The starting design is an antibody Fv set against a helix-turn-helix transcriptional regulator from the Terrabacteria group, possibly just one domain of that protein. All structures and changes in binding described here are predicted, not measured. Numbering runs sequentially along each chain, without an antibody numbering scheme.

Target: MKAKENLLKNEIFLNGYSIKEFSDKVNISRTYMSSVVTRKKGLSPQKAKDVANALGVEIQDIFEFEVKEVK

Starting design: VH: EVQLVQSGAEVKKPGESLKISCKGSGYIFDLQYYGWVRQMPGEGLEWLGIITLDDSYRKYSPSFQGQVTISVDKSINTAYLHWSSLKASDTAMYFCARYAFNDDEETLGVLGLDPWGQGTLVTVSS VL: EIQMTQSPSTLSASVGDRVTITCRASQSVDNSLAWYQQKPGKAPKLLIYKASNLYSGVPSRFSASGSGTEFTLTISGLQPDDFATYYCQQQFGRSRAFGQGTKVEIK

Structure prediction before any mutation:
């Protein structure tokens, strides 16, 4: 799952965290979290749920599945 | 020092539209969160929503989603709260506020709402 | 939505007293909680951020503690200037709700 544009970063900041602090809270490396925040990398559904729970939101509020054509 | 100046008191009839403003001045960072807070007469504070000055992020309280619109004009450092059709129950004091935050890269995160505007009293009556 | 409940709704105290206001969240908000003071006809003022940190310019007689679901604001040595209504606000999740307020009346 990838973070929705401009949502994850703002939610982290509005909850009063730096990227470093939030990465430690959810057990994701700071480097990987920076990639997630900038939509360069995704998270597994379980990790996306852990992140959403730590921010007090639903997964669908800040993450989306990658859109692919089904043939 | 950042200051927020809100537009003046409004007396309106039900069904009329209204847009009130909140203009920021003083030192301004790029990352700016403008929030709106309602206080009905004799009641407590209610958070309405938040917007970034560059309009890249908006969030409404679920209780107020679809009832008001929050917008910004970055060129004049101004946030707005807008009703398309006012109701008598919209009678309240409306405050704008900005989040204070650490501007250090290592500790970047919001603290709380400071500063606040002086409030705009909106009265909606027949 | 996370509900915030303050107690008491009103308290009366004398100058010099130690008063404590409690704020309870319906589910954990971690340390994402702020306290505000509001006087009649005025905008609120930020007192405490991240549950326990004193905001710049706030007198040291104000202190706060708590995490998760239970939070307290304490005024040690109540002054006449402290007559006001106090609000907690959770800054966790979507609603960012305020408590209903606690009015502190000076006897």
């Amino acid at each position: 799952m990838k973070a929705k544009e401009n949502l994850l970063k703002n939610e982290i900041f509005l909850n009063g965290y730096s990227i470093k602090e939030f990465s430690d809270k959810v057990n994701i490396s700071r480097t990987y979290m920076s990639s997630v925040v900038t939509r360069k990398k995704g998270l597994s559904p379980q990790k996306a749920k852990d992140v959403a729970n730590a921010l007090g939101v639903e997964i669908q509020d800040i993450f989306e599945f990658e859109v692919k054509e089904v043939k | 020092e950042v200051q927020l100046v809100q537009s003046g008191a409004e007396v309106k009839k039900p069904g009329e539209s209204l847009k009130i403003s909140c203009k920021g001045s003083g030192y301004i960072f790029d990352l700016q969160y403008y929030g709106w807070v309602r206080q009905m007469p004799g009641e407590g504070l209610e958070w309405l929503g938040i917007i970034t000055l560059d309009d890249s992020y908006r969030k409404y309280s679920p209780s107020f989603q679809g009832q008001v619109t929050i917008s910004v004009d970055k060129s004049i450092n101004t946030a707005y709260l807008h009703w398309s059709s006012l109701k008598a129950s919209d009678t309240a004091m409306y405050f704008c506020a900005r989040y204070a935050f650490n501007d250090d890269e290592e500790t970047l995160g919001v603290l709380g709402l400071d500063p606040w505007g002086q409030g705009t009293l909106v009265t909606v009556s027949s | 939505e996370i509900q915030m409940t303050q107690s008491p709704s009103t308290l009366s105290a004398s100058v010099g007293d130690r008063v404590t206001i409690t704020c309870r969240a319906s589910q954990s908000v971690d340390n994402s909680l702020a306290w505000y003071q509001q006087k009649p006809g005025k905008a609120p003022k930020l007192l405490i951020y991240k549950a326990s940190n004193l905001y710049s310019g706030v007198p040291s007689r104000f202190s706060a503690s708590g995490s998760g679901t239970e939070f307290t604001l304490t005024i040690s040595g109540l002054q006449p200037d402290d007559f006001a209504t106090y609000y907690c606000q959770q800054q966790f999740g979507r609603s960012r709700a305020f408590g209903q307020g606690t009015k502190v009346e000076i006897k």

The heavy chain sits over a target helix carrying L7, N10, E11, F13 and L14, and its CDR-H3 makes backbone hydrogen bonds with target F13 and S18. The light chain reaches the target's G16 and Y17 loop and the stretch from A54 to D61. Salt bridges tie the binder to target E11, E21, K25 and D61.

## Design 1

The mutations are L to I at heavy-chain position 31, F to M at heavy-chain 101, and R to Y at light-chain 96. Predicted binding is improved, and this becomes the current lead.

Heavy-chain I31 still rests on target F13, and M101 joins it where phenylalanine had no stable contact. Light-chain Y96 gives up arginine's hydrogen bond and packing with target L14, which heavy-chain Y99 also leaves. Flexible methionine fitting against the F13 ring may outweigh these losses, though no mutation is isolated.

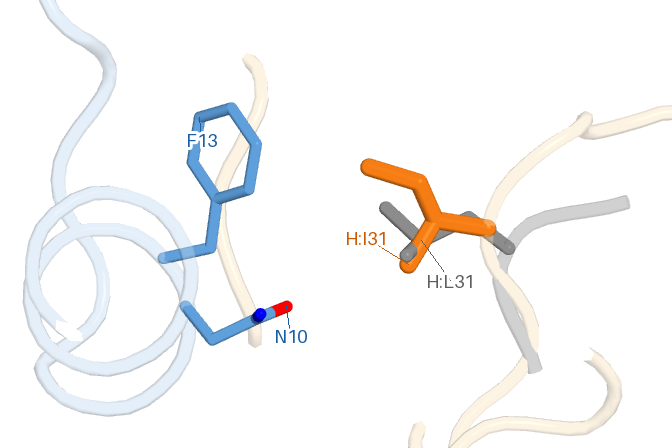
Heavy-chain L31I near target N10 and F13, with the old side chain gray, the new one orange and target residues blue. Throughout, dashed lines are the polar contacts of just the one model drawn; some don't hold up in repeat predictions, and the text doesn't count them.

## Design 2

The heavy chain takes M to L at position 101, T to Q at 107, and L to W at 108. Predicted binding is essentially unchanged, so the lead stays.

In CDR-H3, Q107 gains a hydrogen bond to target S18, but W108 and E106 lose their backbone bonds to it. W108 keeps contact with target F13 while L101 does not. The gain and losses may cancel.

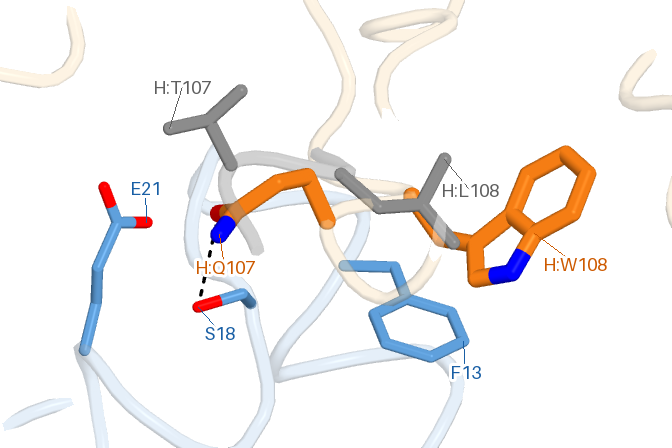
Heavy-chain T107Q and L108W with target F13, S18 and E21.

## Design 3

Here Y goes to W at heavy-chain position 33, L to A at heavy-chain 108, and G to R at light-chain 93. The design comes out far behind in the prediction.

No reliable pose emerges, so only the old contacts offer clues. Heavy-chain Y33 hydrogen-bonded to target N10, heavy-chain L108 lay against target F13, and light-chain G93 bonded backbone to backbone with target L55. So close an approach may leave little room for arginine.

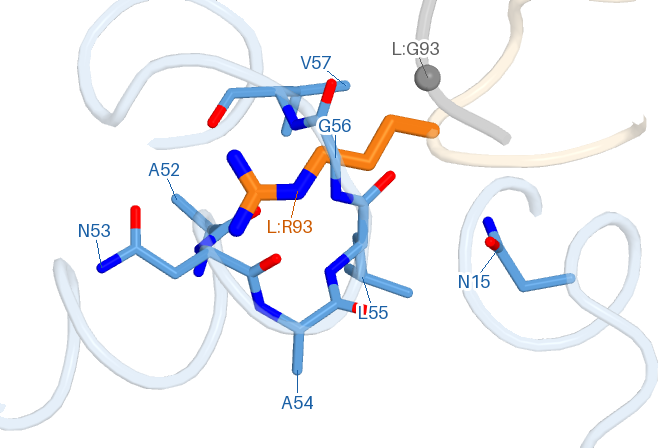
Light-chain G93R, laid onto the earlier pose, with target N15 and A52 through V57.

## Design 4

The light chain changes D to S at position 30, S to D at 32, and K to R at 50. This is expected to be a weaker binder than the lead.

Light-chain S30 loses aspartate's salt bridge to target K25 and hydrogen bond to Y17, a plausible cost of dropping the charge. Light-chain D32 settles against target N15, and R50 merely reproduces lysine's contacts with target G16. Heavy-chain M101 also leaves target F13.

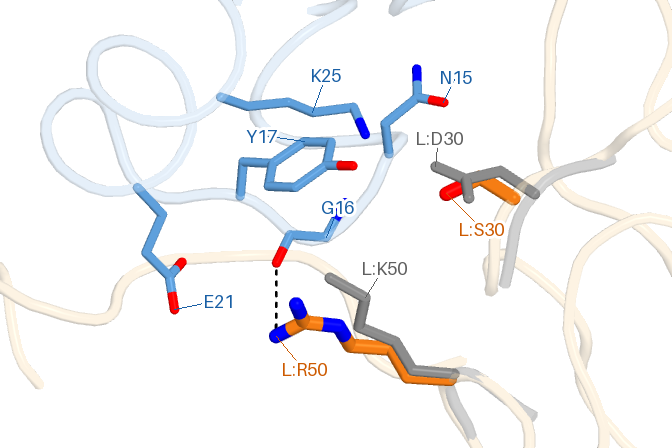
Light-chain K50R and D30S with target N15, G16, Y17, E21 and K25.

## Design 5

This design combines L to I at heavy-chain position 108, D to S at light-chain 30, and G to E at light-chain 93. Predicted binding is sharply reduced.

The model cannot place the binder with confidence. Light-chain S30 still allowed a pose in design 4, so suspicion falls on crowding the target's L55 backbone with glutamate, or on putting branched isoleucine where CDR-H3 bonds to target S18.

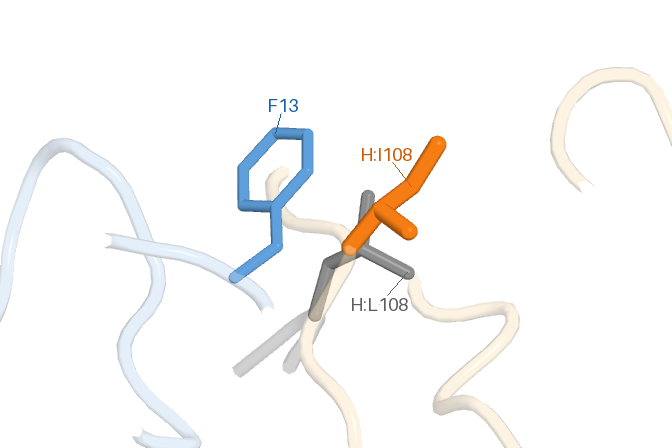
Heavy-chain L108I beside target F13.

## Design 6

The heavy-chain mutations are T to G at position 52, S to G at 56, and L to V at 108. The result falls far behind the current lead in the prediction.

Neither CDR-H2 glycine holds the target, whereas S56 had rested on target N6. Heavy-chain V108 loses target F13 and the S18 backbone bond, only grazing G16. A new hydrogen bond from heavy-chain D55 to target N10 apparently cannot compensate, and the glycines may also loosen their loop.

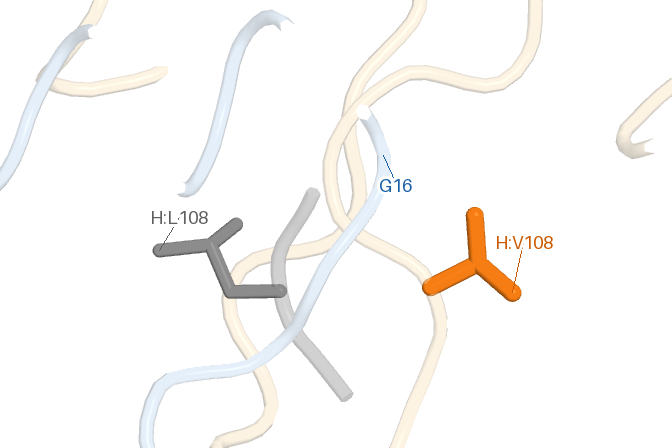
Heavy-chain L108V near target G16, with the old binder laid onto the new pose.

## Design 7

Y becomes F at heavy-chain position 57, S becomes R at light-chain 32, and G becomes P at light-chain 93. A much weaker binder is expected.

Heavy-chain F57 keeps its packing on the target helix but has no hydroxyl for target E11. Proline lacks a backbone NH and restricts the loop, and light-chain P93 loses the bond to target L55. Heavy-chain E106 also lets go of target S18. These losses seem to outweigh light-chain R32's new salt bridge to target E21.

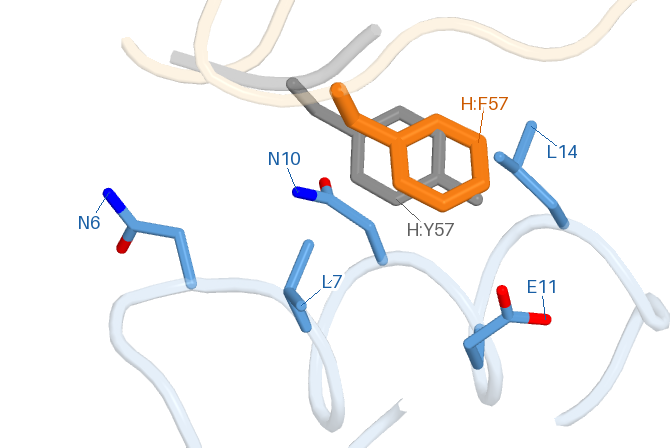
Heavy-chain Y57F with target N6, L7, N10, E11 and L14.

## Design 8

The mutations are Y to L at heavy-chain position 33 and Y to I at light-chain 96. Predicted binding is greatly reduced.

There is no trustworthy pose. Light-chain Y96 only brushed the target, while heavy-chain Y33 both packed on target N10 and L14 and hydrogen-bonded to N10. Leucine cannot supply that bond, making position 33 the likelier cause, although Y96 could be supporting neighbouring loops.

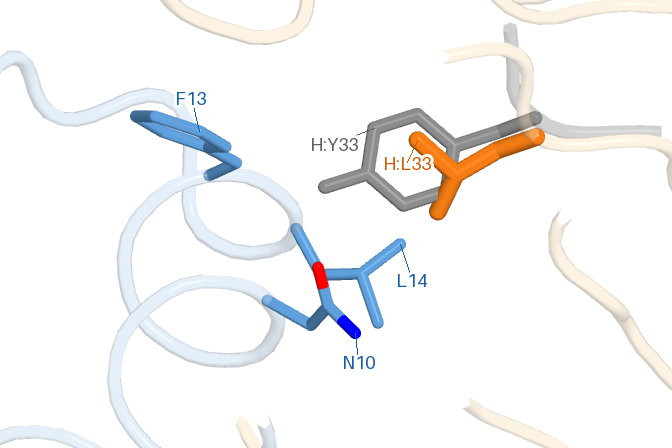
Heavy-chain Y33L with target N10, F13 and L14.

## Design 9

On the light chain, D changes to L at position 30 and F to E at 92. The design comes out far behind in the prediction.

Again the pose is uncertain. Leucine cannot pair with target K25 as aspartate did, and glutamate puts a charge where a ring covered target A54, L55 and G56. Both plausibly mismatch the surface they faced.

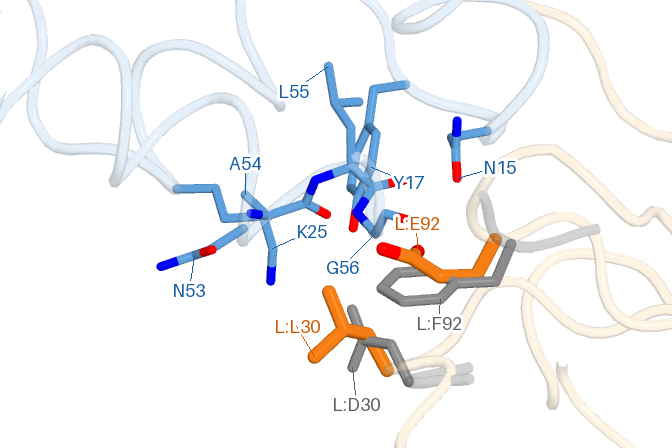
Light-chain F92E and D30L with target N15, Y17, K25 and N53 through G56.

## Design 10

This design has L to R at heavy-chain position 108, S to V at light-chain 32, and Q to M at light-chain 91. It is expected to be a stronger binder and takes over as the current lead.

Heavy-chain R108 preserves both the packing on target F13 and the backbone bond to S18, its long stem perhaps standing in for leucine. Light-chain V32 fits against target N15, which serine only grazed, while M91 remains marginal. The closer fit at N15 may help, but the credit cannot be divided.

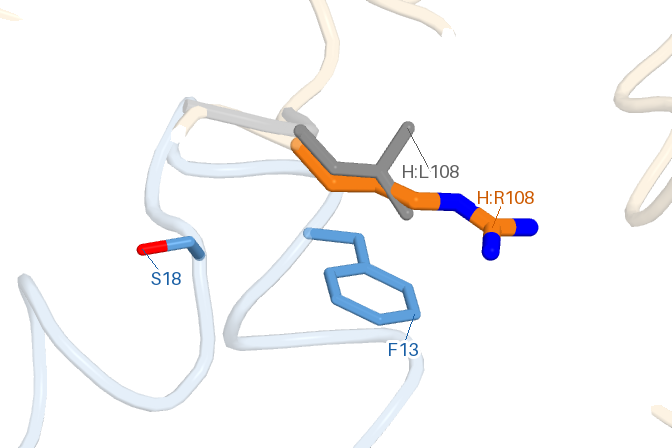
Heavy-chain L108R with target F13 and S18.

## Design 11

The changes are Y to I at heavy-chain position 57, G to A at heavy-chain 109, and F to L at light-chain 92. Predicted binding is reduced.

The pose shifts. Heavy-chain I57 packs on the helix without the hydrogen bond to target E11, and light-chain L92 meets target Y17 instead of A54 through G56. Heavy-chain A109 touches target S18, but E106 loses its bond there. New contacts, including a salt bridge from light-chain K50 to target E21, appear insufficient to repay this.

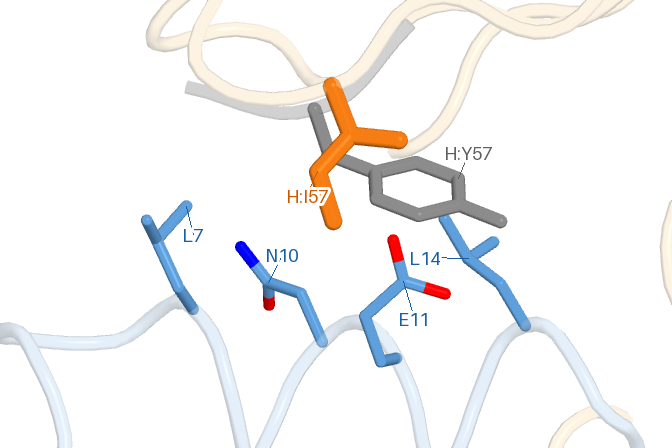
Heavy-chain Y57I with target L7, N10, E11 and L14, the old binder laid onto the new pose.

## Design 12

Y goes to D at heavy-chain position 57, F to W at light-chain 92, and R to S at light-chain 94. This is expected to be a far weaker binder.

Heavy-chain D57 loses much of tyrosine's packing and brings negative charge near target E11. Light-chain S94 gives up the salt bridge to target D61. These probably mask any benefit from light-chain W92, which keeps its packing and adds a hydrogen bond to the target's A54 backbone.

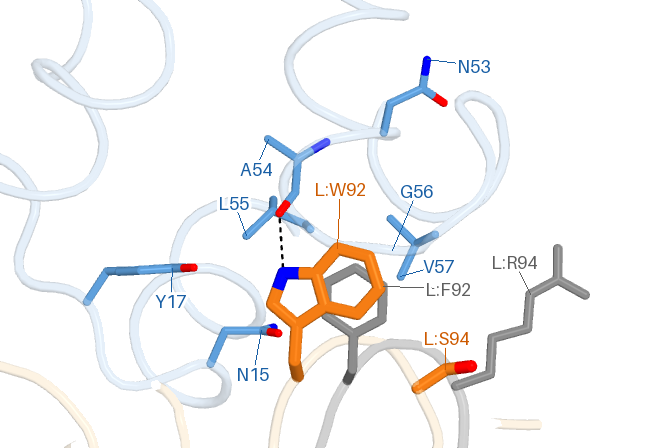
Light-chain F92W and R94S with target N15, Y17 and N53 through V57.

## Design 13

The mutations are D to P at heavy-chain position 103 and R to Y at light-chain 94. The design comes out ahead in the prediction and becomes the current lead.

Light-chain Y94 trades the salt bridge for packing on target V57 and D61, with hydrogen bonds to D61 and the E58 backbone. A ring bearing a hydroxyl seems well suited to this mixed surface. Heavy-chain position 103 has no stable target contact before or after, but proline may stiffen CDR-H3, where T107 now rests on target E21.

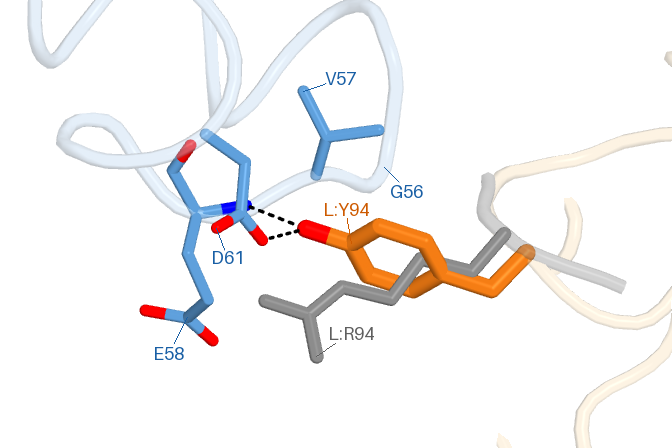
Light-chain R94Y with target G56, V57, E58 and D61.

## Design 14

R changes to G at heavy-chain position 108, and M to E at light-chain 91. Predicted binding is reduced relative to the new lead.

Heavy-chain G108 loses the backbone bond to target S18, while M101 and T107 slip off target F13 and E21, suggesting a looser CDR-H3. Light-chain E91 hardly reaches the target, so its contacts explain little.

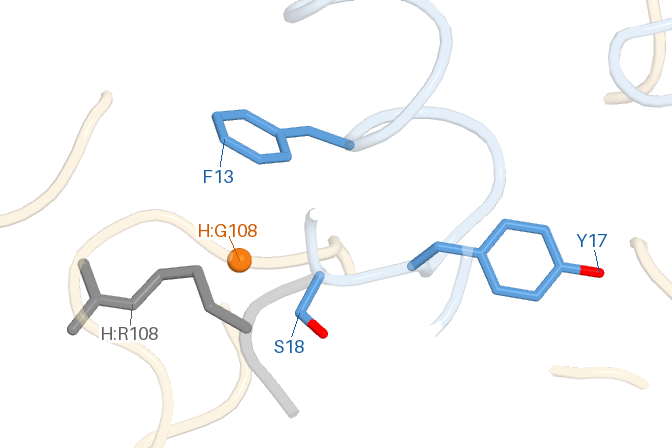
Heavy-chain R108G with target F13, Y17 and S18.

## Design 15

This design carries V to M at heavy-chain position 110, K to T at light-chain 50, and M to Y at light-chain 91. It trails far behind in the prediction.

Heavy-chain M110 keeps its backbone bond to target F13 but no longer packs on it. Light-chain T50, probably too short, loses target G16 and Y17, and heavy-chain E106 loses a salt bridge to target R30. Light-chain Y91's new contact with target N15 seems a poor exchange.

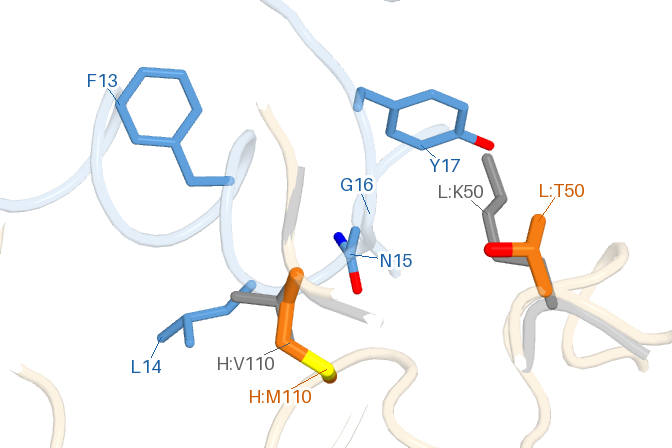
Heavy-chain V110M and light-chain K50T with target F13 through Y17.

## Design 16

The mutations are R to K at heavy-chain position 108, G to I at heavy-chain 109, and Y to W at light-chain 94. Predicted binding is strongly reduced.

Light-chain W94 keeps the packing but loses tyrosine's hydrogen bonds to target E58 and D61. Heavy-chain I109 presses on target G16 and Y17, and its bulk may displace CDR-H3: K108 loses the bond to target S18, M101 leaves target F13, and E106 leaves target R30.

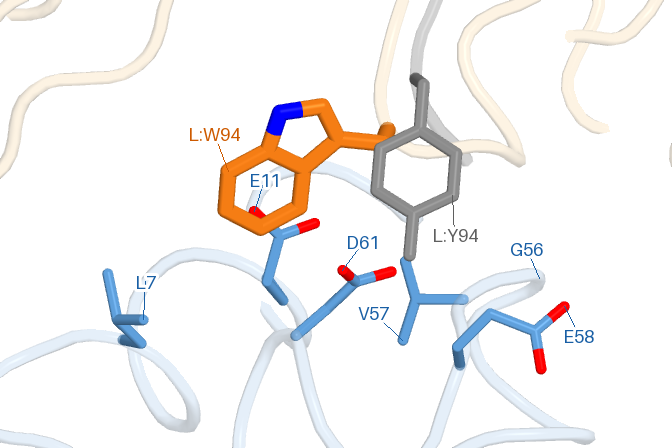
Light-chain Y94W with target L7, E11, G56, V57, E58 and D61.

## What the target wants

Design 13 is the best overall, with a confidently modelled interface and predicted binding far better than the start. It carries heavy-chain I31, M101, P103 and R108, and light-chain V32, M91, Y94 and Y96.

Final design: VH: EVQLVQSGAEVKKPGESLKISCKGSGYIFDIQYYGWVRQMPGEGLEWLGIITLDDSYRKYSPSFQGQVTISVDKSINTAYLHWSSLKASDTAMYFCARYAMNPDEETRGVLGLDPWGQGTLVTVSS VL: EIQMTQSPSTLSASVGDRVTITCRASQSVDNVLAWYQQKPGKAPKLLIYKASNLYSGVPSRFSASGSGTEFTLTISGLQPDDFATYYCQQMFGYSYAFGQGTKVEIK

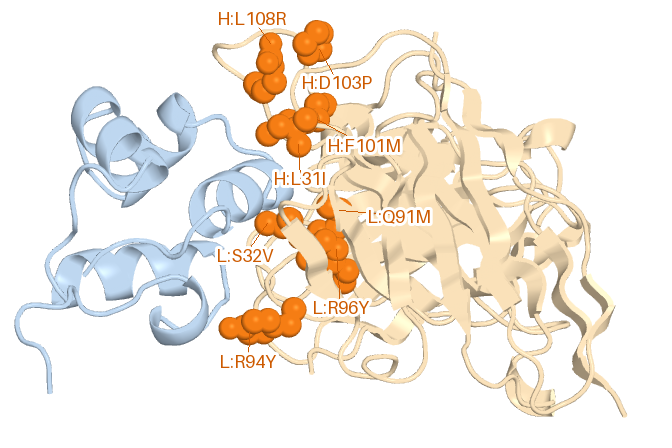
The final complex, target pale blue and binder pale orange, with side chains that differ from the start as orange spheres.

Because mutations came in groups, the preferences at single positions are inferences. The predictions favor nonpolar cover for target F13 and L14 from heavy-chain I31, M101 and V110, with tyrosines at heavy-chain 33 and 57 to both pack and hydrogen-bond along the helix. Heavy-chain K59 complements target E11. In CDR-H3, they favor glycine at 109 and a residue at 108 that preserves the backbone bond to target S18, as leucine and arginine do.

On the light chain, they favor aspartate at 30 facing target K25, valine at 32 against N15, and lysine at 50 reaching the G16 backbone. CDR-L3 does best with phenylalanine at 92 over target A54 through G56, glycine at 93, and tyrosine at 94 facing target V57, E58 and D61.

The predictions argue against any side chain at light-chain 93, small or beta-branched residues at heavy-chain 108, negative charge beside target E11, and replacing the hydrogen-bonding tyrosines with residues that only pack.